The target is a Rieske domain-containing protein from Phycisphaerales.

Target sequence: MANWHPTVDENELSEDTPQAVTVEGESIVLCKVKDQVTAFINSCPHAGLPLDSGDVTDGVLTCPFHGYTFNVCTGKNTTFETDPALKQFPVRIVDGKVEVQVEE

Starting nanobody, numbered sequentially: QVQLVESGGGSVQPGESLRLSCQASGRSISLFSMAWYRQAPGKQRELVARISDDGSTDYGDSAWGRFTISRDNTRNTVYLQMTSLNVEDTAVYYCNGERSGGGTVLFVREYWGRGTQVTVSS

This is the structural model for those sequences.
Amino acid sequence: MANWHPTVDENELSEDTPQAVTVEGESIVLCKVKDQVTAFINSCPHAGLPLDSGDVTDGVLTCPFHGYTFNVCTGKNTTFETDPALKQFPVRIVDGKVEVQVEE
Amino acid sequence: QVQLVESGGGSVQPGESLRLSCQASGRSISLFSMAWYRQAPGKQRELVARISDDGSTDYGDSAWGRFTISRDNTRNTVYLQMTSLNVEDTAVYYCNGERSGGGTVLFVREYWGRGTQVTVSS
Repeated sequence: MANWHPTVDENELSEDTPQAVTVEGESIVLCKVKDQVTAFINSCPHAGLPLDSGDVTDGVLTCPFHGYTFNVCTGKNTTFETDPALKQFPVRIVDGKVEVQVEE
Repeated sequence: QVQLVESGGGSVQPGESLRLSCQASGRSISLFSMAWYRQAPGKQRELVARISDDGSTDYGDSAWGRFTISRDNTRNTVYLQMTSLNVEDTAVYYCNGERSGGGTVLFVREYWGRGTQVTVSS
């Protein structure tokens, strides 16, 4: 069953600044890009290392450990287009609160 | 930022009609999917009716054949016309608006009104 879980207020997020949250035991990165908030697994698909200390520029996250790049809005690998994408989660903002949908 | 304010609730007898209004402010609702939900005491909030930005409608089981949702984008208002009301329709009715973030289906913004009470009793 997939449920919506509150996380942070939208005003706690900064543009192009990844922020890790824990939802139902999952480490998830929230990233604000323009008028959107995206959520994806805090685990690089290549080595499983955290992504929340990575740099985000123009909607592209660079993994801090191996330098692979990902589009934060689509999850697609932008260094090697055929490599695994980031697992994404649905996000909604309800009256300023960022909520993420996670399978339980 | 969008604010939604419901009106038109009240007390009526079984078989009567009511028209609820939802006035939006802050932004045009022309690109929004708008909906009415209701919550009776001790029950979960349930969908009553939804109307897409293109005018397509979808109705919950409780509303089938009796309720009509409509929108007037020039007045930034959504309506719920309720007919043949019965005591089971007693609930707080909430206006809801959604707008997707554009580039992905995984992100939406939602807005809720504070509700208007509808009471049906003899």

All structures, and every verdict on whether binding strengthens, weakens or holds, come from computation rather than measurement.

## Round 1

With tyrosine in place of Phe107 and phenylalanine in place of Tyr111, both in CDR3, the nanobody ranks worse. Phe107 originally packs against target Gln36, Val37, Val91 and Ile93, while Tyr111 only grazes target Asp95. The variant cannot be placed reliably, and neither substitution can be singled out.

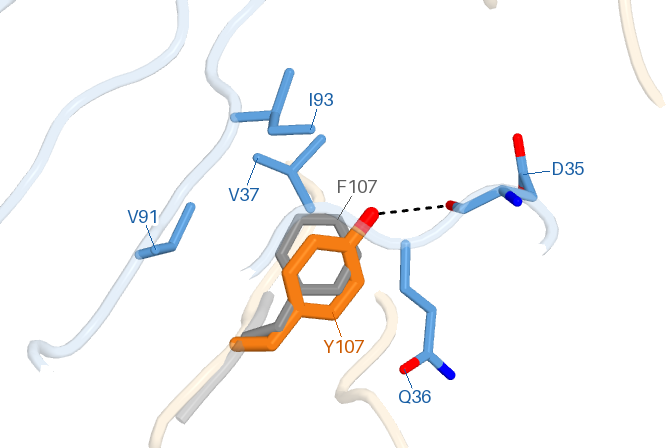
Tyrosine in place of Phe107 near target Gln36, Val37, Val91 and Ile93, with the old side chain gray, the new orange and target residues blue. In every panel, a dashed line is a polar contact in that particular model; the text follows the consensus of the predictions, so the two can differ.

## Round 2

Methionine in place of CDR3 Arg109 is computed to be unfavorable. The arginine forms salt bridges with target Glu10 and Asp35, hydrogen-bonds to the Asp35 backbone and rests against Ile93. No dependable pose remains, plausibly because uncharged methionine cannot pair with these acids.

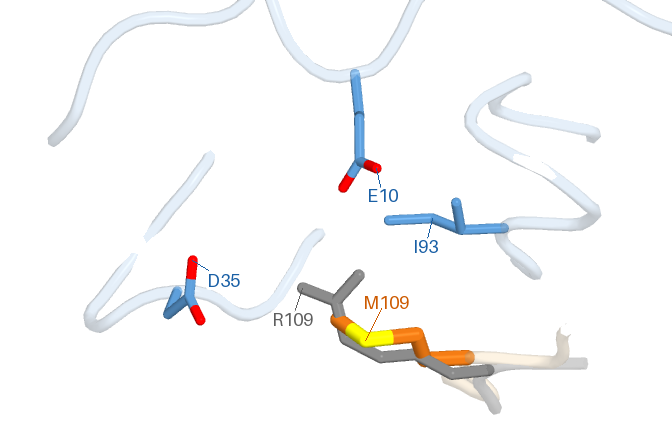
Methionine in place of Arg109, with target Glu10, Asp35 and Ile93.

## Round 3

Asparagine in place of CDR3 Glu110 brings a predicted loss. The glutamate forms a salt bridge with target Arg92, packs against Val94 and makes backbone hydrogen bonds with Ile93 and Asp95. Short, polar asparagine probably offers neither charge pairing nor good packing, and its pose is uncertain.

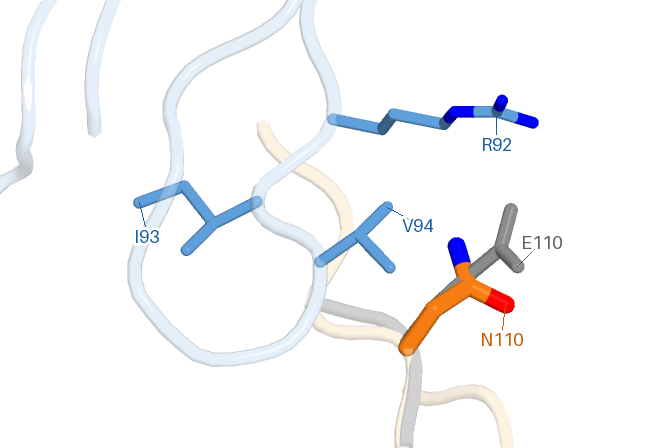
Asparagine in place of Glu110, overlaid on the earlier pose beside target Arg92, Ile93 and Val94.

## Round 4

Isoleucine in place of Glu110 ranks better, giving a new incumbent. The salt bridge disappears, but isoleucine packs against target Arg92 and Val94 and keeps both backbone pairings. Nonpolar contact apparently compensates for the charge, and β-branched residues generally suit such strand-like pairing.

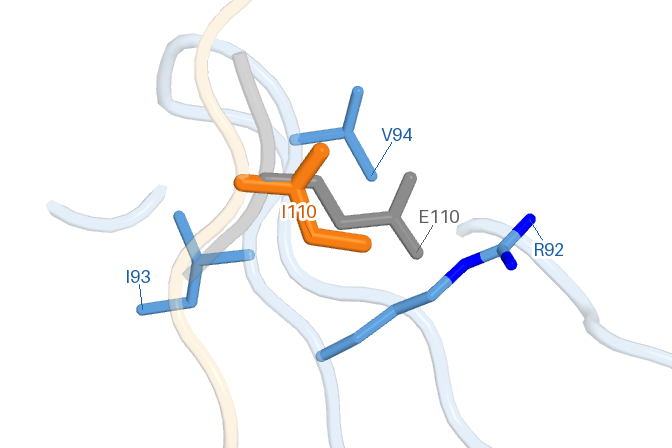
Isoleucine in place of Glu110, with target Arg92, Ile93 and Val94.

## Round 5

Serine in place of Gly101 and histidine in place of Arg109, both in CDR3, give a large predicted loss. In the incumbent, Gly101 scarcely meets target Gln36, whereas Arg109 bridges to Glu10 and Asp35. The variant has no reliable pose. Shorter, mostly neutral histidine is a plausible cause, though serine may contribute.

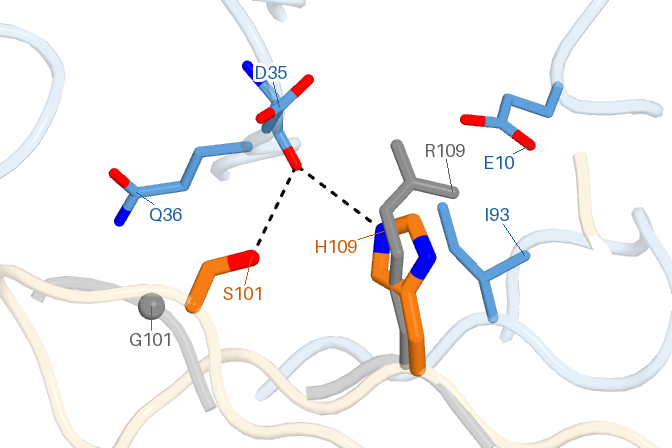
Histidine in place of Arg109 and serine in place of Gly101, with target Glu10, Asp35 and Gln36.

## Round 6

The calculation strongly disfavors histidine in place of CDR3 Leu106 together with arginine in place of Ile110. Leu106 lies against target Pro90 and pairs with the Val91 backbone, while Ile110 covers Arg92 and Val94. Both nonpolar side chains become polar and the pose turns uncertain, with their separate effects unresolved.

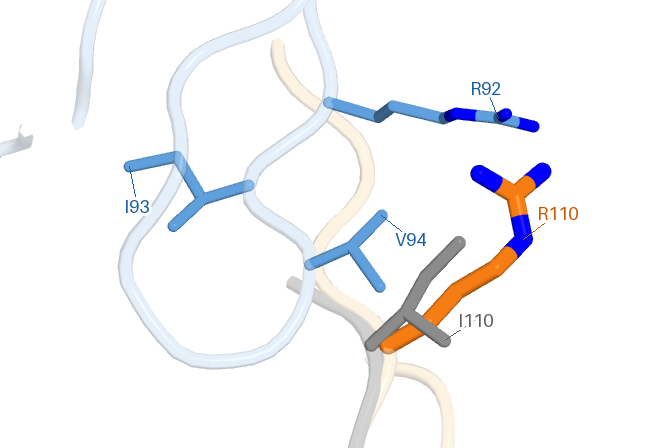
Arginine in place of Ile110, overlaid on the earlier pose beside target Arg92, Ile93 and Val94.

## Round 7

Isoleucine in place of CDR3 Thr104 ranks about the same, so the incumbent stays. Threonine only brushes target Cys73 and Thr74. Isoleucine packs against Gln36, Thr38 and Cys73, and the backbones of binder residues 102 and 104 hydrogen-bond to Gln36. Why these additions bring no advantage is unclear.

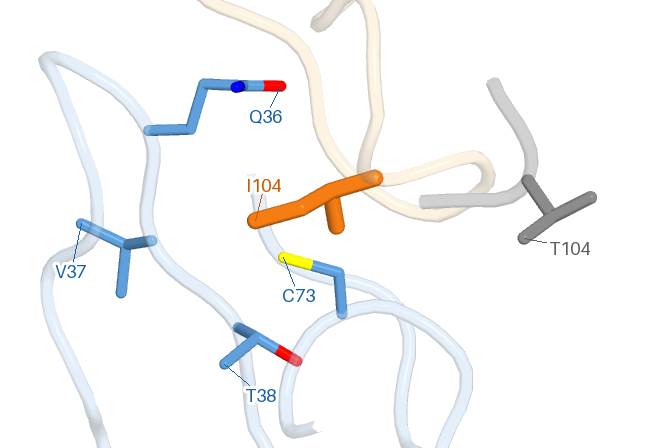
Isoleucine in place of Thr104 near target Gln36, Thr38 and Cys73, with the old binder overlaid on the new pose.

## Round 8

Tyrosine in place of Ile110 ranks far worse. Where isoleucine sits against target Arg92 and Val94, the ring may be too bulky to preserve the backbone pairing, and no trustworthy pose emerges.

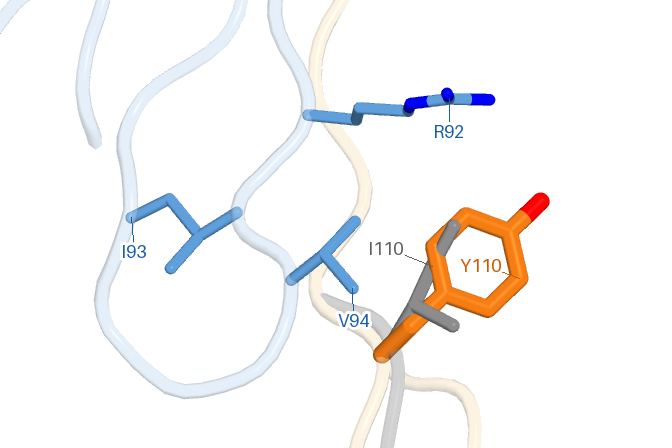
Tyrosine in place of Ile110, with target Arg92, Ile93 and Val94.

## Round 9

Tyrosine in place of Gly101 is favored by the calculation and is carried forward. Glycine hardly reaches target Gln36, whereas tyrosine packs against Asp35 and Gln36 and hydrogen-bonds to Asp35. A ring with a polar tip seems well matched to this polar surface.

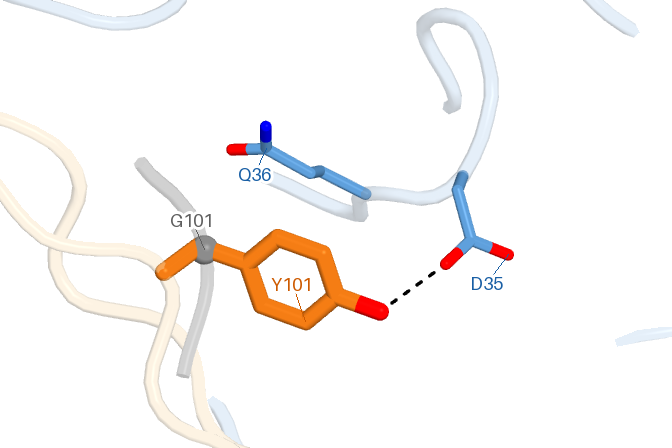
Tyrosine in place of Gly101, with target Asp35 and Gln36.

## Round 10

Tyrosine in place of Phe107, this time alone, is computed to be unfavorable. The ring still meets target Gln36, Val37, Val91 and Ile93, and adds hydrogen bonds to the Asp35 and Val37 backbone. These may not repay the cost of burying a hydroxyl in a largely nonpolar site.

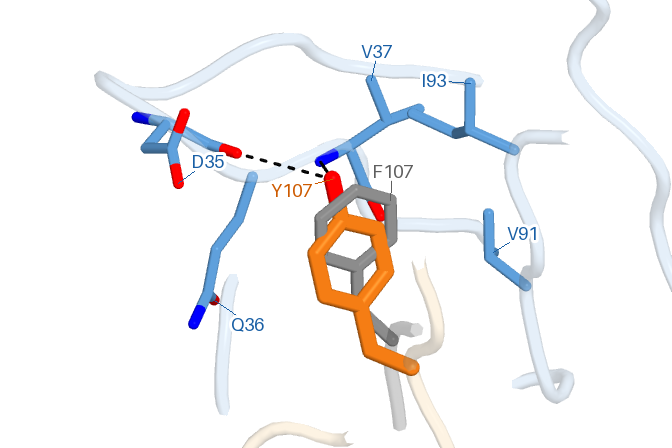
Tyrosine in place of Phe107, with target Asp35, Val37, Val91 and Ile93.

## Round 11

Combining tyrosine in place of Phe107 with serine in place of Tyr111 is strongly disfavored, and no reliable pose is found. Tyr107 alone keeps its pose and costs less, which suggests that Tyr111 matters more than its faint contact with target Asp95 implies.

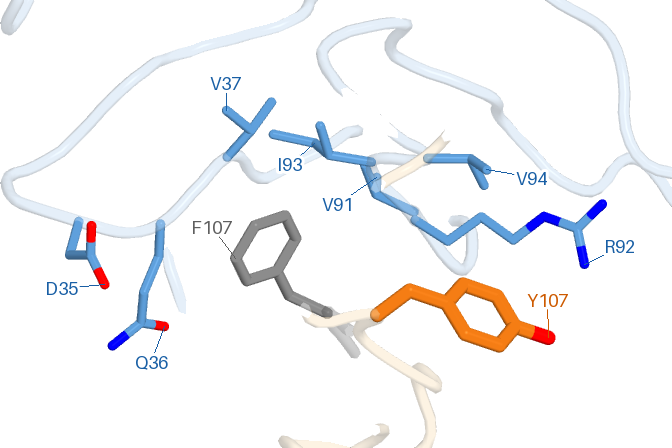
Tyrosine in place of Phe107, overlaid on the earlier pose beside target Gln36, Val37, Val91 and Ile93.

## Round 12

Leucine in place of Ile110 ranks worse. It retains the packing on target Arg92 and Val94 and the backbone bonds with Ile93 and Asp95, so the contacts do not explain the difference. The loss of β-branching is one possibility.

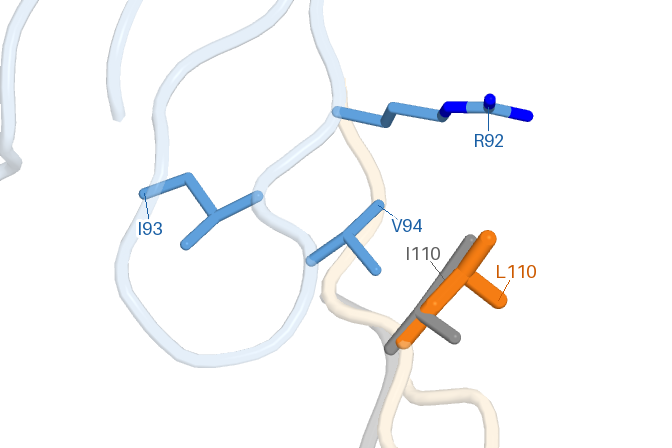
Leucine in place of Ile110, with target Arg92, Ile93 and Val94.

## Round 13

Tyrosine in place of Thr104 is computed to be roughly neutral and is not kept. A glancing contact with target Cys73 gives way to packing against Thr74. This position seems to accept larger side chains without rewarding them.

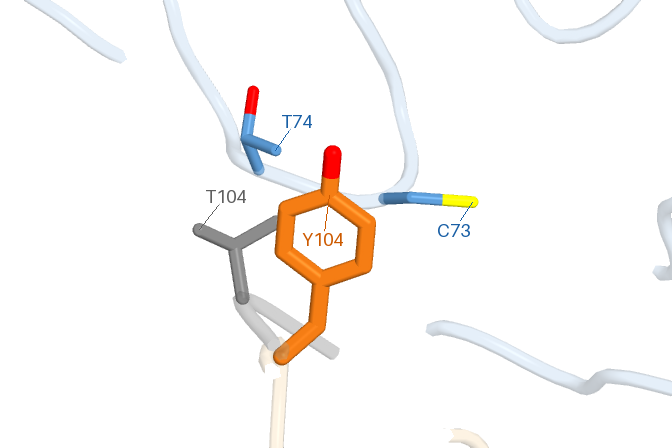
Tyrosine in place of Thr104, with target Cys73 and Thr74.

## Round 14

A large predicted loss follows from arginine in place of Ile110 alone. It would put a positive charge beside target Arg92, where isoleucine packs, and repulsion may explain why the pose becomes uncertain. This substitution could by itself account for round 6.

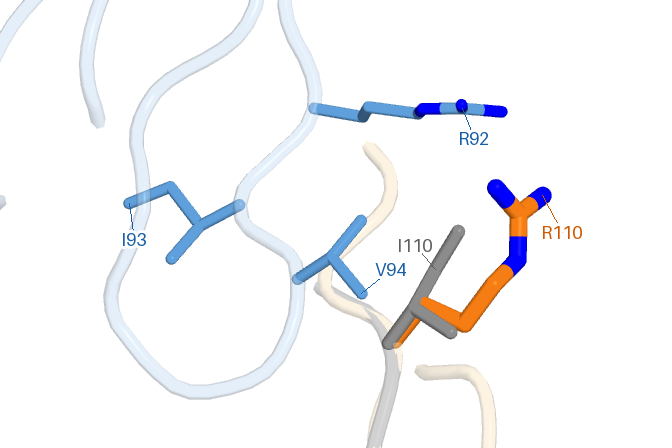
Arginine in place of Ile110, overlaid on the earlier pose beside target Arg92, Ile93 and Val94.

## Round 15

Tyrosine in place of CDR1 Arg27 and leucine in place of Phe107 together rank better, and both enter the incumbent. Leucine keeps the packing against target Gln36, Val91 and Ile93 but no longer reaches Val37. Tyr27 makes no lasting contact. Binder Arg27 and Arg109 lose their salt bridges to target Asp35, while CDR3 Arg99 gains one. Neither substitution can be credited separately.

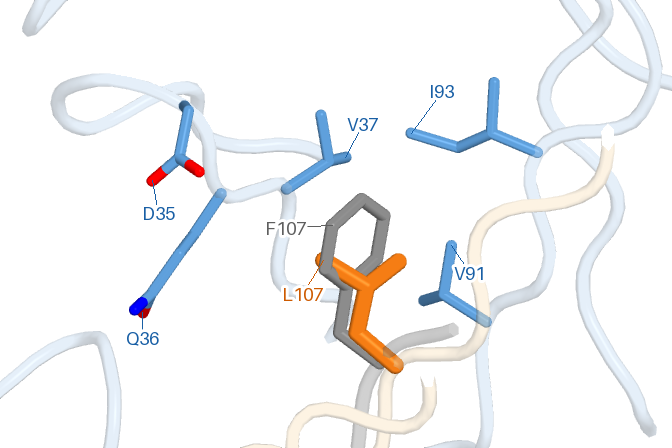
Leucine in place of Phe107, with target Gln36, Val37, Val91 and Ile93.

## Round 16

Threonine in place of Gly102 and proline in place of Val105, both in CDR3, yield a predicted gain and are retained. Position 102 has no steady target contact before or after. Valine packs against target Gln36 and Cys73, whereas proline only skims Cys73. Binder Thr104 now hydrogen-bonds to Gln36 and packs against Cys73, and binder Leu106 shifts from Pro90 to Gln88. The pair may stiffen the loop in a useful shape.

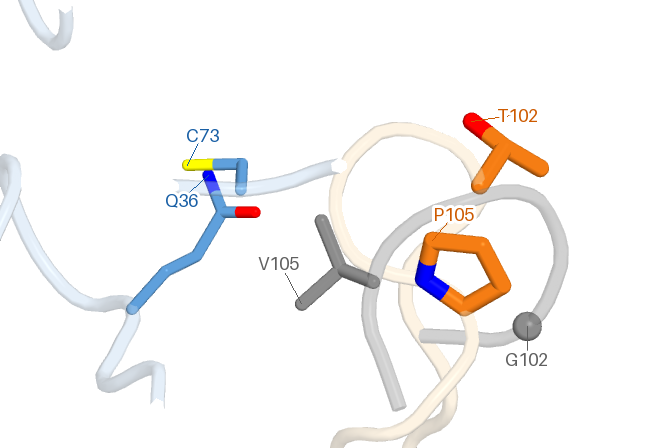
Proline in place of Val105 and threonine in place of Gly102, with target Gln36 and Cys73.

## Round 17

With phenylalanine in place of Tyr111, the design ranks far worse. Either ring packs against target Asp95, and binder Arg109 gains contact with Ile93. However, the Arg99 salt bridge and Tyr101 hydrogen bond to target Asp35 vanish, as does Thr104's packing against Cys73. The hydroxyl may support the loop's conformation, although the contacts do not show how.

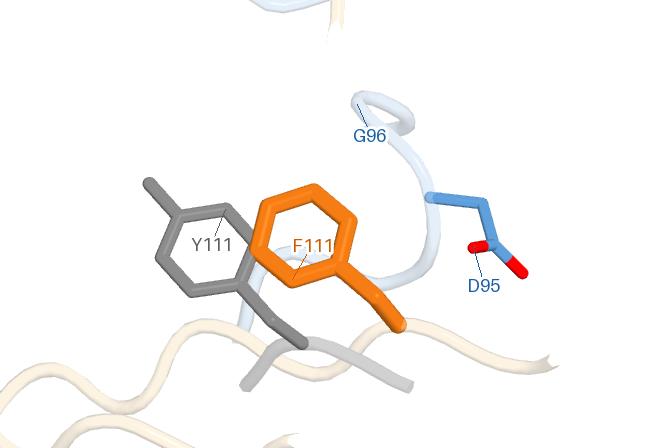
Phenylalanine in place of Tyr111, with target Asp95 and Gly96.

## Final design and target preferences

The round 16 design is the overall best. It ranks far better than the start, has a confidently predicted interface, and carries Tyr27, Tyr101, Thr102, Pro105, Leu107 and Ile110.

Final sequence: QVQLVESGGGSVQPGESLRLSCQASGYSISLFSMAWYRQAPGKQRELVARISDDGSTDYGDSAWGRFTISRDNTRNTVYLQMTSLNVEDTAVYYCNGERSYTGTPLLVRIYWGRGTQVTVSS

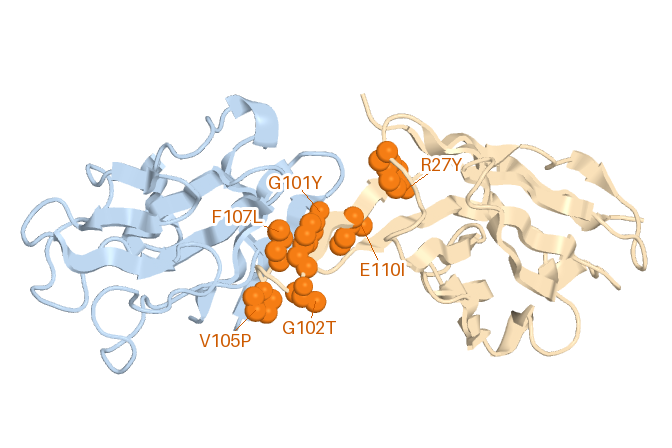
The final complex, with the target pale blue, the binder pale orange and side chains that differ from the start as orange spheres.

The predictions favor a CDR3 that runs alongside the target's Val91–Val94 strand, with binder residues 106, 108 and 110 making backbone hydrogen bonds to Val91, Ile93 and Asp95. Position 107 is best nonpolar, leucine or phenylalanine, against target Val91 and Ile93. At 110, isoleucine is preferred over the other residues tried against target Arg92 and Val94. The target's acids are met by binder Arg109 at Glu10 and by Arg99 and Tyr101 at Asp35. Tyrosine is favored at 111, beside target Asp95.

The calculations argue against tyrosine at 107, removing the charge at 109, removing the hydroxyl at 111, and asparagine, leucine or especially tyrosine and arginine at 110. Extra bulk at 104 brings no predicted benefit.